User: What is the target?

Reply: It is the MAM domain of the human ALK tyrosine kinase receptor. The site spans several beta strands and their neighbouring loops.

User: Here is the target sequence: LECSFDFPCELEYSPPLHDLRNQSWSWRRIPSEEASQMDLLDGPGAERSKEMPRGSFLLLNTSADSKHTILSPWMRSSSEHCTLAVSVHRHLQPSGRYIAQLLPHNEAAREILLMPTPGKHGWTVLQGRIGRPDNPFRVALEYISSGNRSLSAVDFFALKNCSE

And here is the starting minibinder: GPGEYVDRFDADQLVFLGDQIAYRRKLPPSIANAFARYISAERSGSSSLDEELARETGASSVEELRAFMEKLASEVDALVKEYEEAQQ

A model of the two together, with the target as the first chain:
């Protein structure tokens, strides 16, 4: 599973992605050029446009205590090297955090430790080991905000190396 | 010093690590920024901890905040080490 948000993906969103009534409180897929017009200096759109001016990414702009989730479809892994990889941006004074969870079928959720790796200009690639769970699973990326205005962006969401 | 593994991250990356630890331990969000500033200052041989930051993080003094940051840096370094060794 790899999603760059240039096209619709098989991800689920909470709140829903295309909810026009709550656009300011839900994940939106937005072209880099459009987002750059919204950014203050060095925002996700401006930085993304320097690298991939034609691409899109997922944007969330919120000012309330909230939890926004990106949820994978049901997956299996046959490889110990199965890895979650997400590219995220955390611009403006942060009031939120990125948390990942593994949600195995009929088992308790457990946290996936996200390890930052180098990205470009304010973007960070977070990687977390999934390994080879015994049961089918879903992966959740959660953005948890704490009431001040915050800007969250996701450039890709991928499960890599999950097949032998 | 902060440690072999944690020294590999820049300030923005350290905030992401700090966020996860603050969440896991139910600590104030300000801990992530304090951690990133602490590590960055230790690399340059300077000080970035002050009374205002101690208040923001809930510490009773700069000394208490520094002691906590030292402990936290050691724990994070061990976690990163375990993660990288598991990838091999």
């Amino acid at each position: 599973l790899e999603c760059s948000f240039d096209f619709p993906c098989e991800l689920e969103y909470s709140p829903p992605l295309h909810d026009l009534r709550n656009q300011s409180w839900s994940w939106r897929r937005i072209p880099s050029e459009e987002a750059s017009q919204m950014d203050l200096l060095d925002g996700p759109g401006a930085e993304r446009s320097k690298e991939m001016p034609r691409g899109s990414f997922l944007l969330l702009n919120t000012s309330a205590d909230s939890k926004h989730t990106i949820l994978s479809p049901w997956m299996r892994s046959s490889s110990e090297h199965c890895t979650l990889a997400v590219s995220v941006h955390r611009h403006l004074q942060p009031s939120g955090r990125y948390i990942a969870q593994l949600l195995p079928h009929n088992e308790a959720a457990r946290e996936i430790l996200l390890m930052p790796t180098p990205g470009k200009h304010g973007w960070t690639v977070l990687q977390g080991r999934i390994g080879r769970p015994d049961n089918p699973f879903r992966v959740a990326l959660e953005y948890i905000s704490s009431g001040n205005r915050s800007l969250s962006a996701v450039d890709f969401f991928a499960l890599k190396n999950c097949s032998e | 010093g902060p440690g072999e593994y944690v020294d590999r991250f820049d300030a923005d990356q350290l905030v992401f690590l700090g966020d996860q630890i603050a969440y896991r331990r139910k600590l104030p969000p300000s801990i992530a920024n304090a951690f990133a500033r602490y590590i960055s200052a230790e690399r340059s041989g300077s000080s970035s901890l002050d009374e205002e930051l101690a208040r923001e993080t809930g510490a009773s003094s700069v000394e208490e905040l520094r002691a906590f940051m030292e402990k936290l840096a050691s724990e994070v370094d061990a976690l990163v080490k375990e993660y990288e060794e598991a990838q091999q």

How do they meet?

Reply: Mainly through binder helices 2 and 5. In what follows, residues numbered 88 or higher are the target's, and lower numbers are the binder's. All structures and outcomes are computed predictions, so real binding may differ. Each design is compared with the baseline, the best design so far.

User: What consequence do Phe16Trp and Tyr83Trp have for binding?

Reply: Phe16, on helix 2, sits among target Val88, Arg90, Tyr98, Thr124 and Leu126. Tyr83, on helix 5, touches Met115 and hydrogen-bonds to the Gln127 backbone. Predicted binding becomes weaker, so the baseline stays. Trp16 adds Pro116, while Trp83 reaches Arg129 but loses the hydrogen bond. That loss or the extra bulk may be responsible.

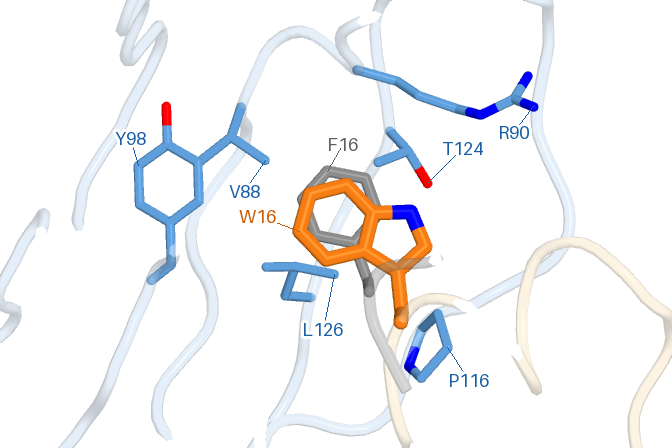
Phe16Trp beside target Arg90, Tyr98 and Pro116, with the old side chain gray, the new one orange and target residues blue. Each close-up shows one of several predicted models, with close polar atoms joined by dashes; the text goes by what most predictions agree on, which may be fewer bonds.

User: Are Gly18Met and Gln20Thr tolerated without loss of affinity?

Reply: On helix 2, Gly18 has no lasting target contact, while Gln20 touches Leu114 and bonds to its backbone. Predicted affinity improves, and both replacements are kept. Thr20 rests against Leu113, and binder Asp19 gains a hydrogen bond to the Tyr98 backbone. Met18 stays off the target but may steady the helix better than glycine. Either could supply the gain.

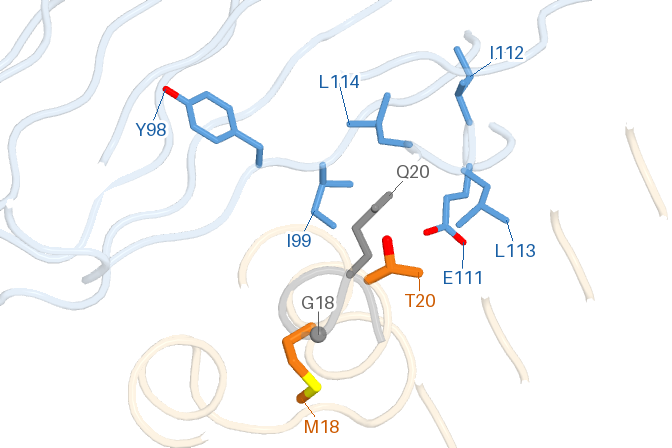
Gln20Thr and Gly18Met, with target Tyr98, Leu113 and Leu114.

User: Is binding preserved, improved or reduced following Phe16Tyr?

Reply: Phe16 fills the pocket around target Arg90 and Tyr98. Predicted binding is improved, and Tyr16 joins the baseline. It touches the same residues, so the contacts don't explain the gain, though a hydroxyl may suit this partly polar pocket.

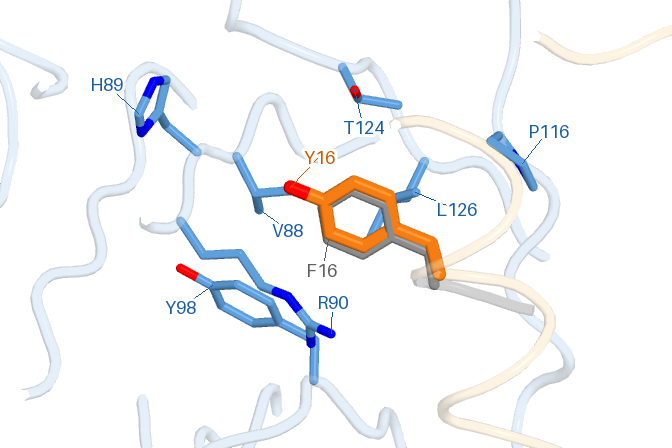
Phe16Tyr among target Val88, Arg90, Tyr98 and Leu126.

User: Do Tyr16Phe and Leu17Ile weaken or strengthen the association?

Reply: Tyr16 occupies that pocket, and its neighbour Leu17 lies against target Met115 and Pro116. The pair weakens the modelled association and is dropped. Both positions keep their partners, but Asp19 loses its bond to Tyr98. Removing the hydroxyl probably contributes, given the previous design.

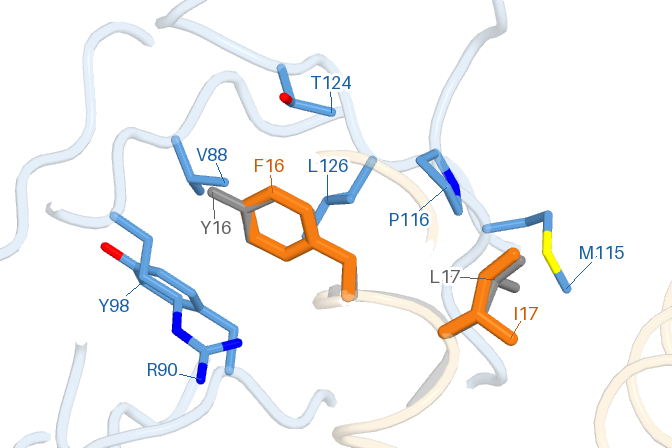
Tyr16Phe and Leu17Ile, with target Tyr98, Met115 and Pro116.

User: What does Thr20Val do to binding?

Reply: Thr20 touches target Leu113. Binding is predicted to weaken, so threonine stays. Valine still meets Leu113, but the bond from Asp19 to Tyr98 disappears, as do binder Phe9's contacts. Since valine is similar in shape, threonine's hydroxyl probably matters.

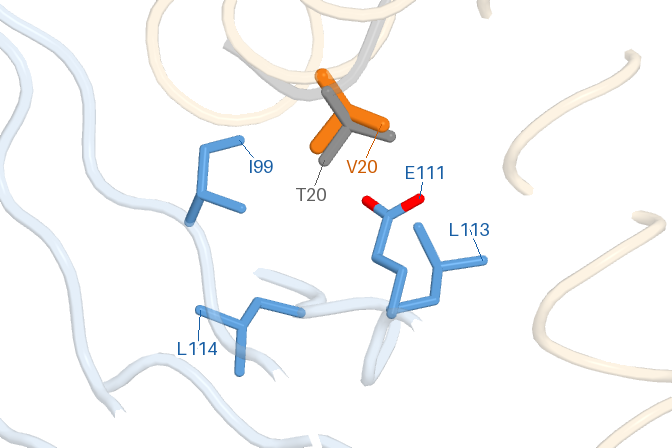
Thr20Val near target Ile99 and Leu113.

User: Can the binder take Tyr23Gln and Pro29Tyr without losing affinity?

Reply: Tyr23, on helix 2, touches target Ile99 and bonds to Gln101. Pro29, in the following loop, meets Gly96 and Arg97. Predicted affinity actually improves, and both are carried forward. Gln23 keeps Ile99 and hydrogen-bonds to Arg97, while Tyr29 extends to Ser95, Ile144, Ser145 and Ser146. The new bond and the broader coverage may both help.

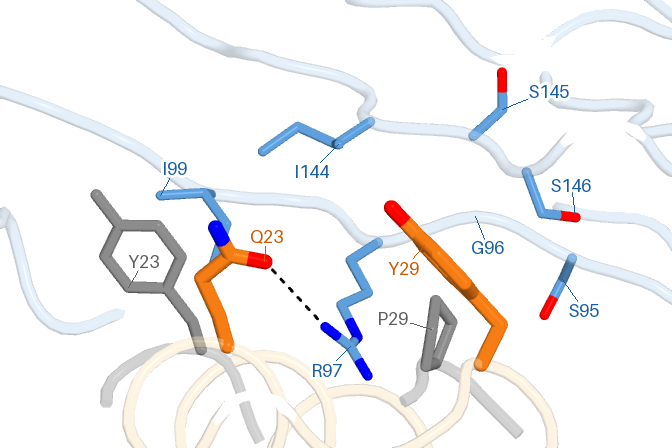
Pro29Tyr and Tyr23Gln, with target Arg97, Ile99, Ile144 and Ser146.

User: Do Phe9Met and Gln13Glu preserve, improve or reduce binding?

Reply: Loop residue Phe9 touches target Met115 and Pro116, and Gln13, on helix 2, touches Pro116. Predicted binding is about preserved, so the baseline stands. Met9 only grazes Pro116, while Glu13 adds Pro118, perhaps compensating.

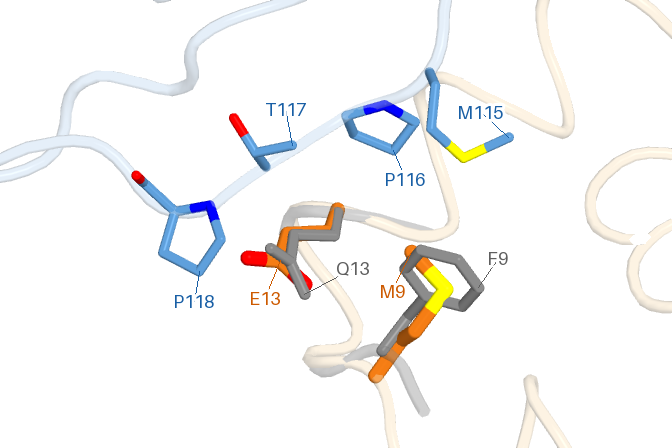
Gln13Glu and Phe9Met, with target Met115, Pro116 and Pro118.

User: Is the association weaker or stronger with Tyr29Glu and Ala86Glu?

Reply: Tyr29 covers the target patch around Gly96 and Ser145, and the backbone of Ala86, on helix 5, bonds to Arg129. The predicted association is far weaker, and neither is kept. The binder cannot be placed reliably, so there are no contacts to interpret. Trading a broad ring for a charge may be costly, but Glu86 could also contribute.

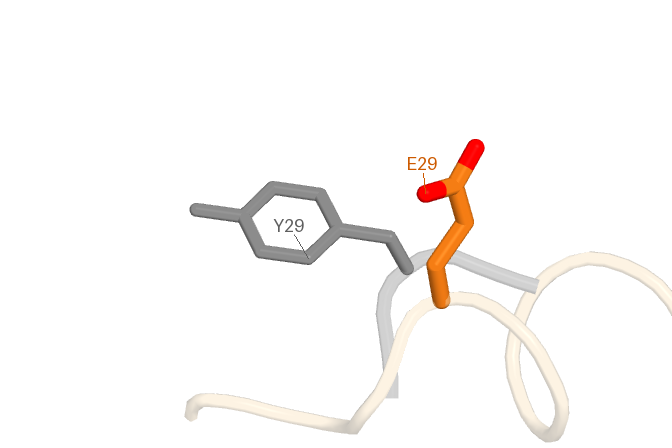
Tyr29Glu, with the earlier binder superimposed on the new pose.

User: How do Tyr29Gln and Ala32Asp affect binding?

Reply: Tyr29 covers that same patch, while Ala32, on helix 3, just brushes target Arg90. Predicted binding is essentially unchanged, and the baseline stays. Gln29 hydrogen-bonds to Ser146 and the Pro94 backbone, and Asp32 forms a salt bridge with Arg97. Together, these polar contacts may make up for the ring.

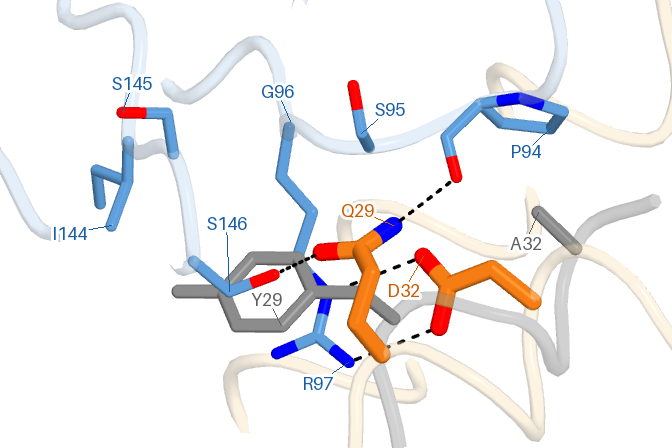
Tyr29Gln and Ala32Asp, with target Pro94, Arg97 and Ser146.

User: Are Tyr16Met and Glu82Met tolerated?

Reply: Tyr16 fills its pocket, and Glu82, on helix 5, touches target Leu113 near the similarly charged Glu111. Predicted affinity falls sharply, and the pair is discarded. No dependable binding arrangement emerges. Losing the pocket's aromatic ring may outweigh any relief of charge repulsion, although the two effects aren't separated.

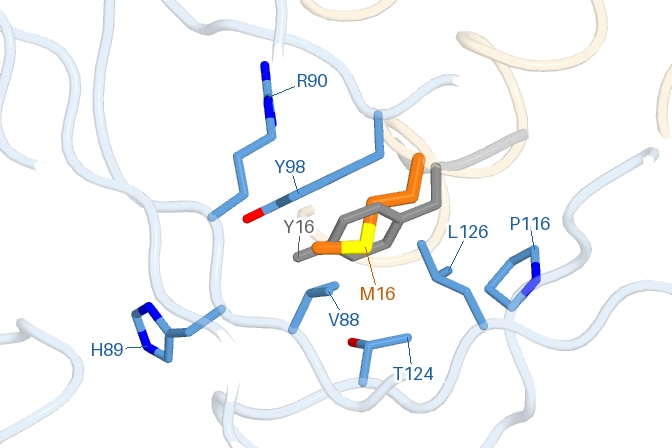
Tyr16Met, with target Val88, Arg90 and Tyr98.

User: Following Pro28Asp and Ala86Tyr, is binding preserved, improved or reduced?

Reply: Loop residue Pro28 and helical Ala86 bond through their backbones to target Arg97 and Arg129, respectively. Predicted binding is reduced, so neither is adopted. Tyr86 keeps its bond and leans against Arg129, but Asp28 has no stable contact, and Gln23 loses its bond to Arg97. Proline's rigidity may help position the loop.

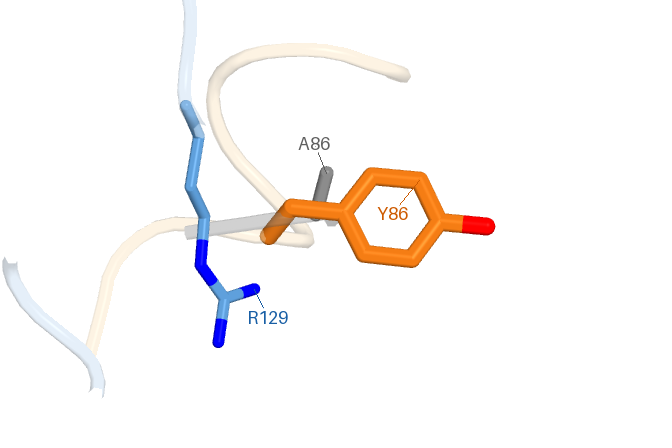
Ala86Tyr beside target Arg129.

User: Does Val15Gly weaken or strengthen the association?

Reply: Val15, on helix 2, rests against target Arg90 and bonds to it through the backbone. The replacement weakens the computed association, so valine stays. Gly15 hardly reaches Arg90, and its flexibility probably also loosens the helix.

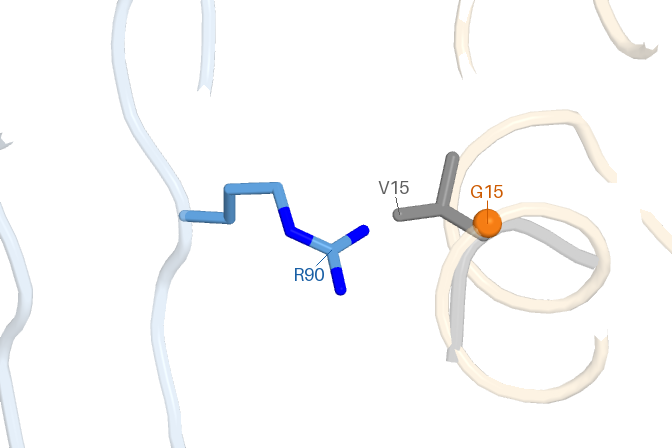
Val15Gly beside target Arg90.

User: What consequence do Thr20Val and Asn33Asp have together?

Reply: Thr20 meets target Leu113, and Asn33, on helix 3, bonds to the Leu92 backbone. Binding is expected to weaken, and the baseline holds. Val20 keeps Leu113, Asp33 trades the bond for contact with Pro94, and Asp19 again loses Tyr98. Valine is unfavorable alone, so Asp33's share is unclear.

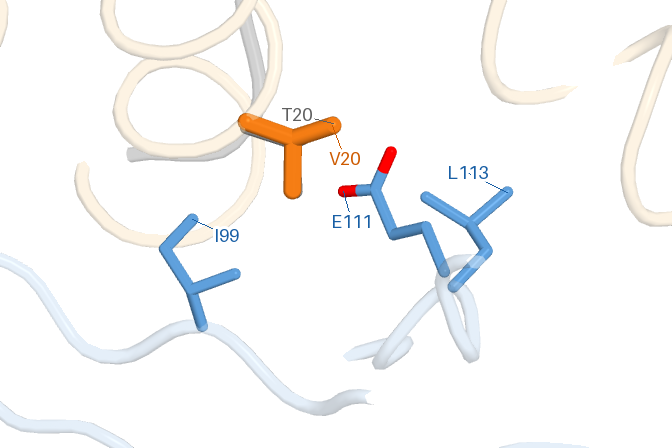
Thr20Val, with target Ile99, Glu111 and Leu113.

User: Are Tyr16Ile and Leu17Ile tolerated without loss of affinity?

Reply: Tyr16 spans its pocket, and Leu17 meets target Met115 and Pro116. A large loss of affinity is predicted, so both are dropped. Ile17 keeps its partners, but Ile16 retains only Thr124 and Leu126. The shorter, branched side chain probably underfills the pocket, though Ile17 may add to the loss.

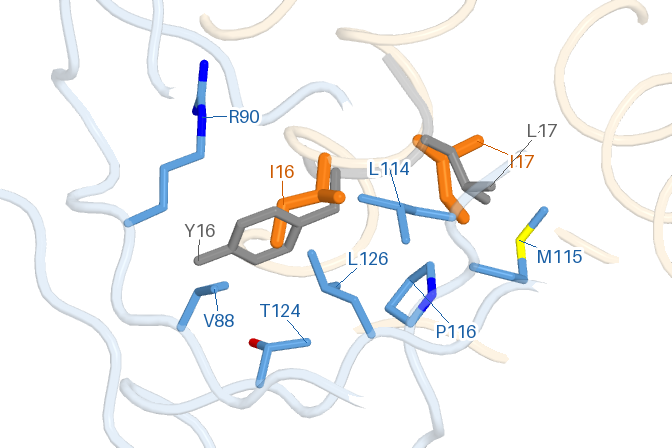
Tyr16Ile and Leu17Ile, with target Met115, Pro116, Thr124 and Leu126.

User: Does Gln23Glu preserve, improve or reduce binding?

Reply: Gln23 hydrogen-bonds to target Arg97 and touches Ile99. Predicted binding is roughly preserved, and glutamine stays. Glu23 keeps Ile99 and forms a salt bridge with Arg97, whose benefit may be offset by the cost of stripping water from a charge.

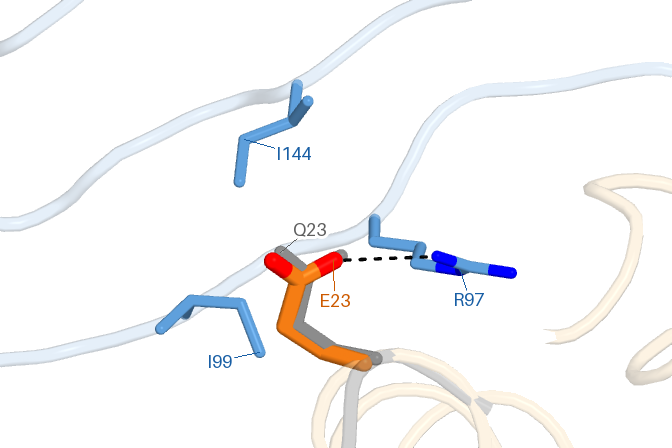
Gln23Glu, with target Arg97, Ile99 and Ile144.

User: Which design is best overall?

Reply: The one carrying Phe16Tyr, Gly18Met, Gln20Thr, Tyr23Gln and Pro29Tyr. It is predicted to bind far better than the start, with moderate confidence in its interface.

Its sequence is: GPGEYVDRFDADQLVYLMDTIAQRRKLPYSIANAFARYISAERSGSSSLDEELARETGASSVEELRAFMEKLASEVDALVKEYEEAQQ

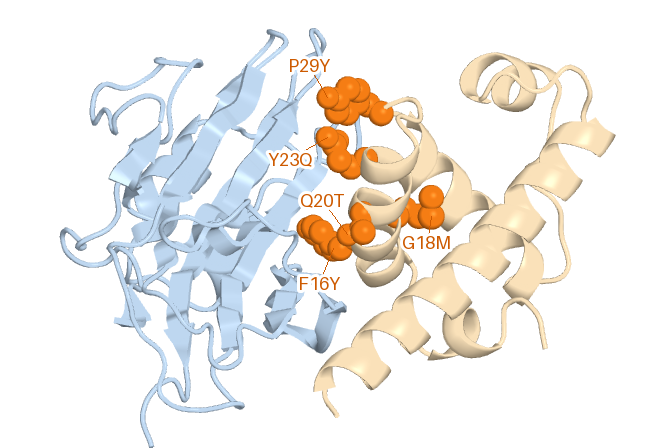
The whole final complex, with the target pale blue, the binder pale orange and the changed side chains as orange spheres.

User: What does this target want from a binder?

Reply: The predictions favor an interface centred on helix 2. It places tyrosine at 16 in the target's Arg90 and Tyr98 pocket, valine at 15 against Arg90, and threonine at 20 beside Leu113. Hydrophobic Leu17 covers Met115 and Pro116, while Asp19 and Arg24 pair with target Arg90 and Glu111.

Near target Arg97, glutamine or glutamate serves at 23, followed by a loop with Pro28 and Tyr29, though Gln29 with Asp32 does about as well. Helix 5 adds contacts with Leu113, Met115 and Arg129.

The predictions disfavor glycine at 15 and valine at 20. On the weaker evidence of paired replacements, they also argue against tryptophan, methionine or isoleucine at 16, aspartate at 28 and glutamate at 29.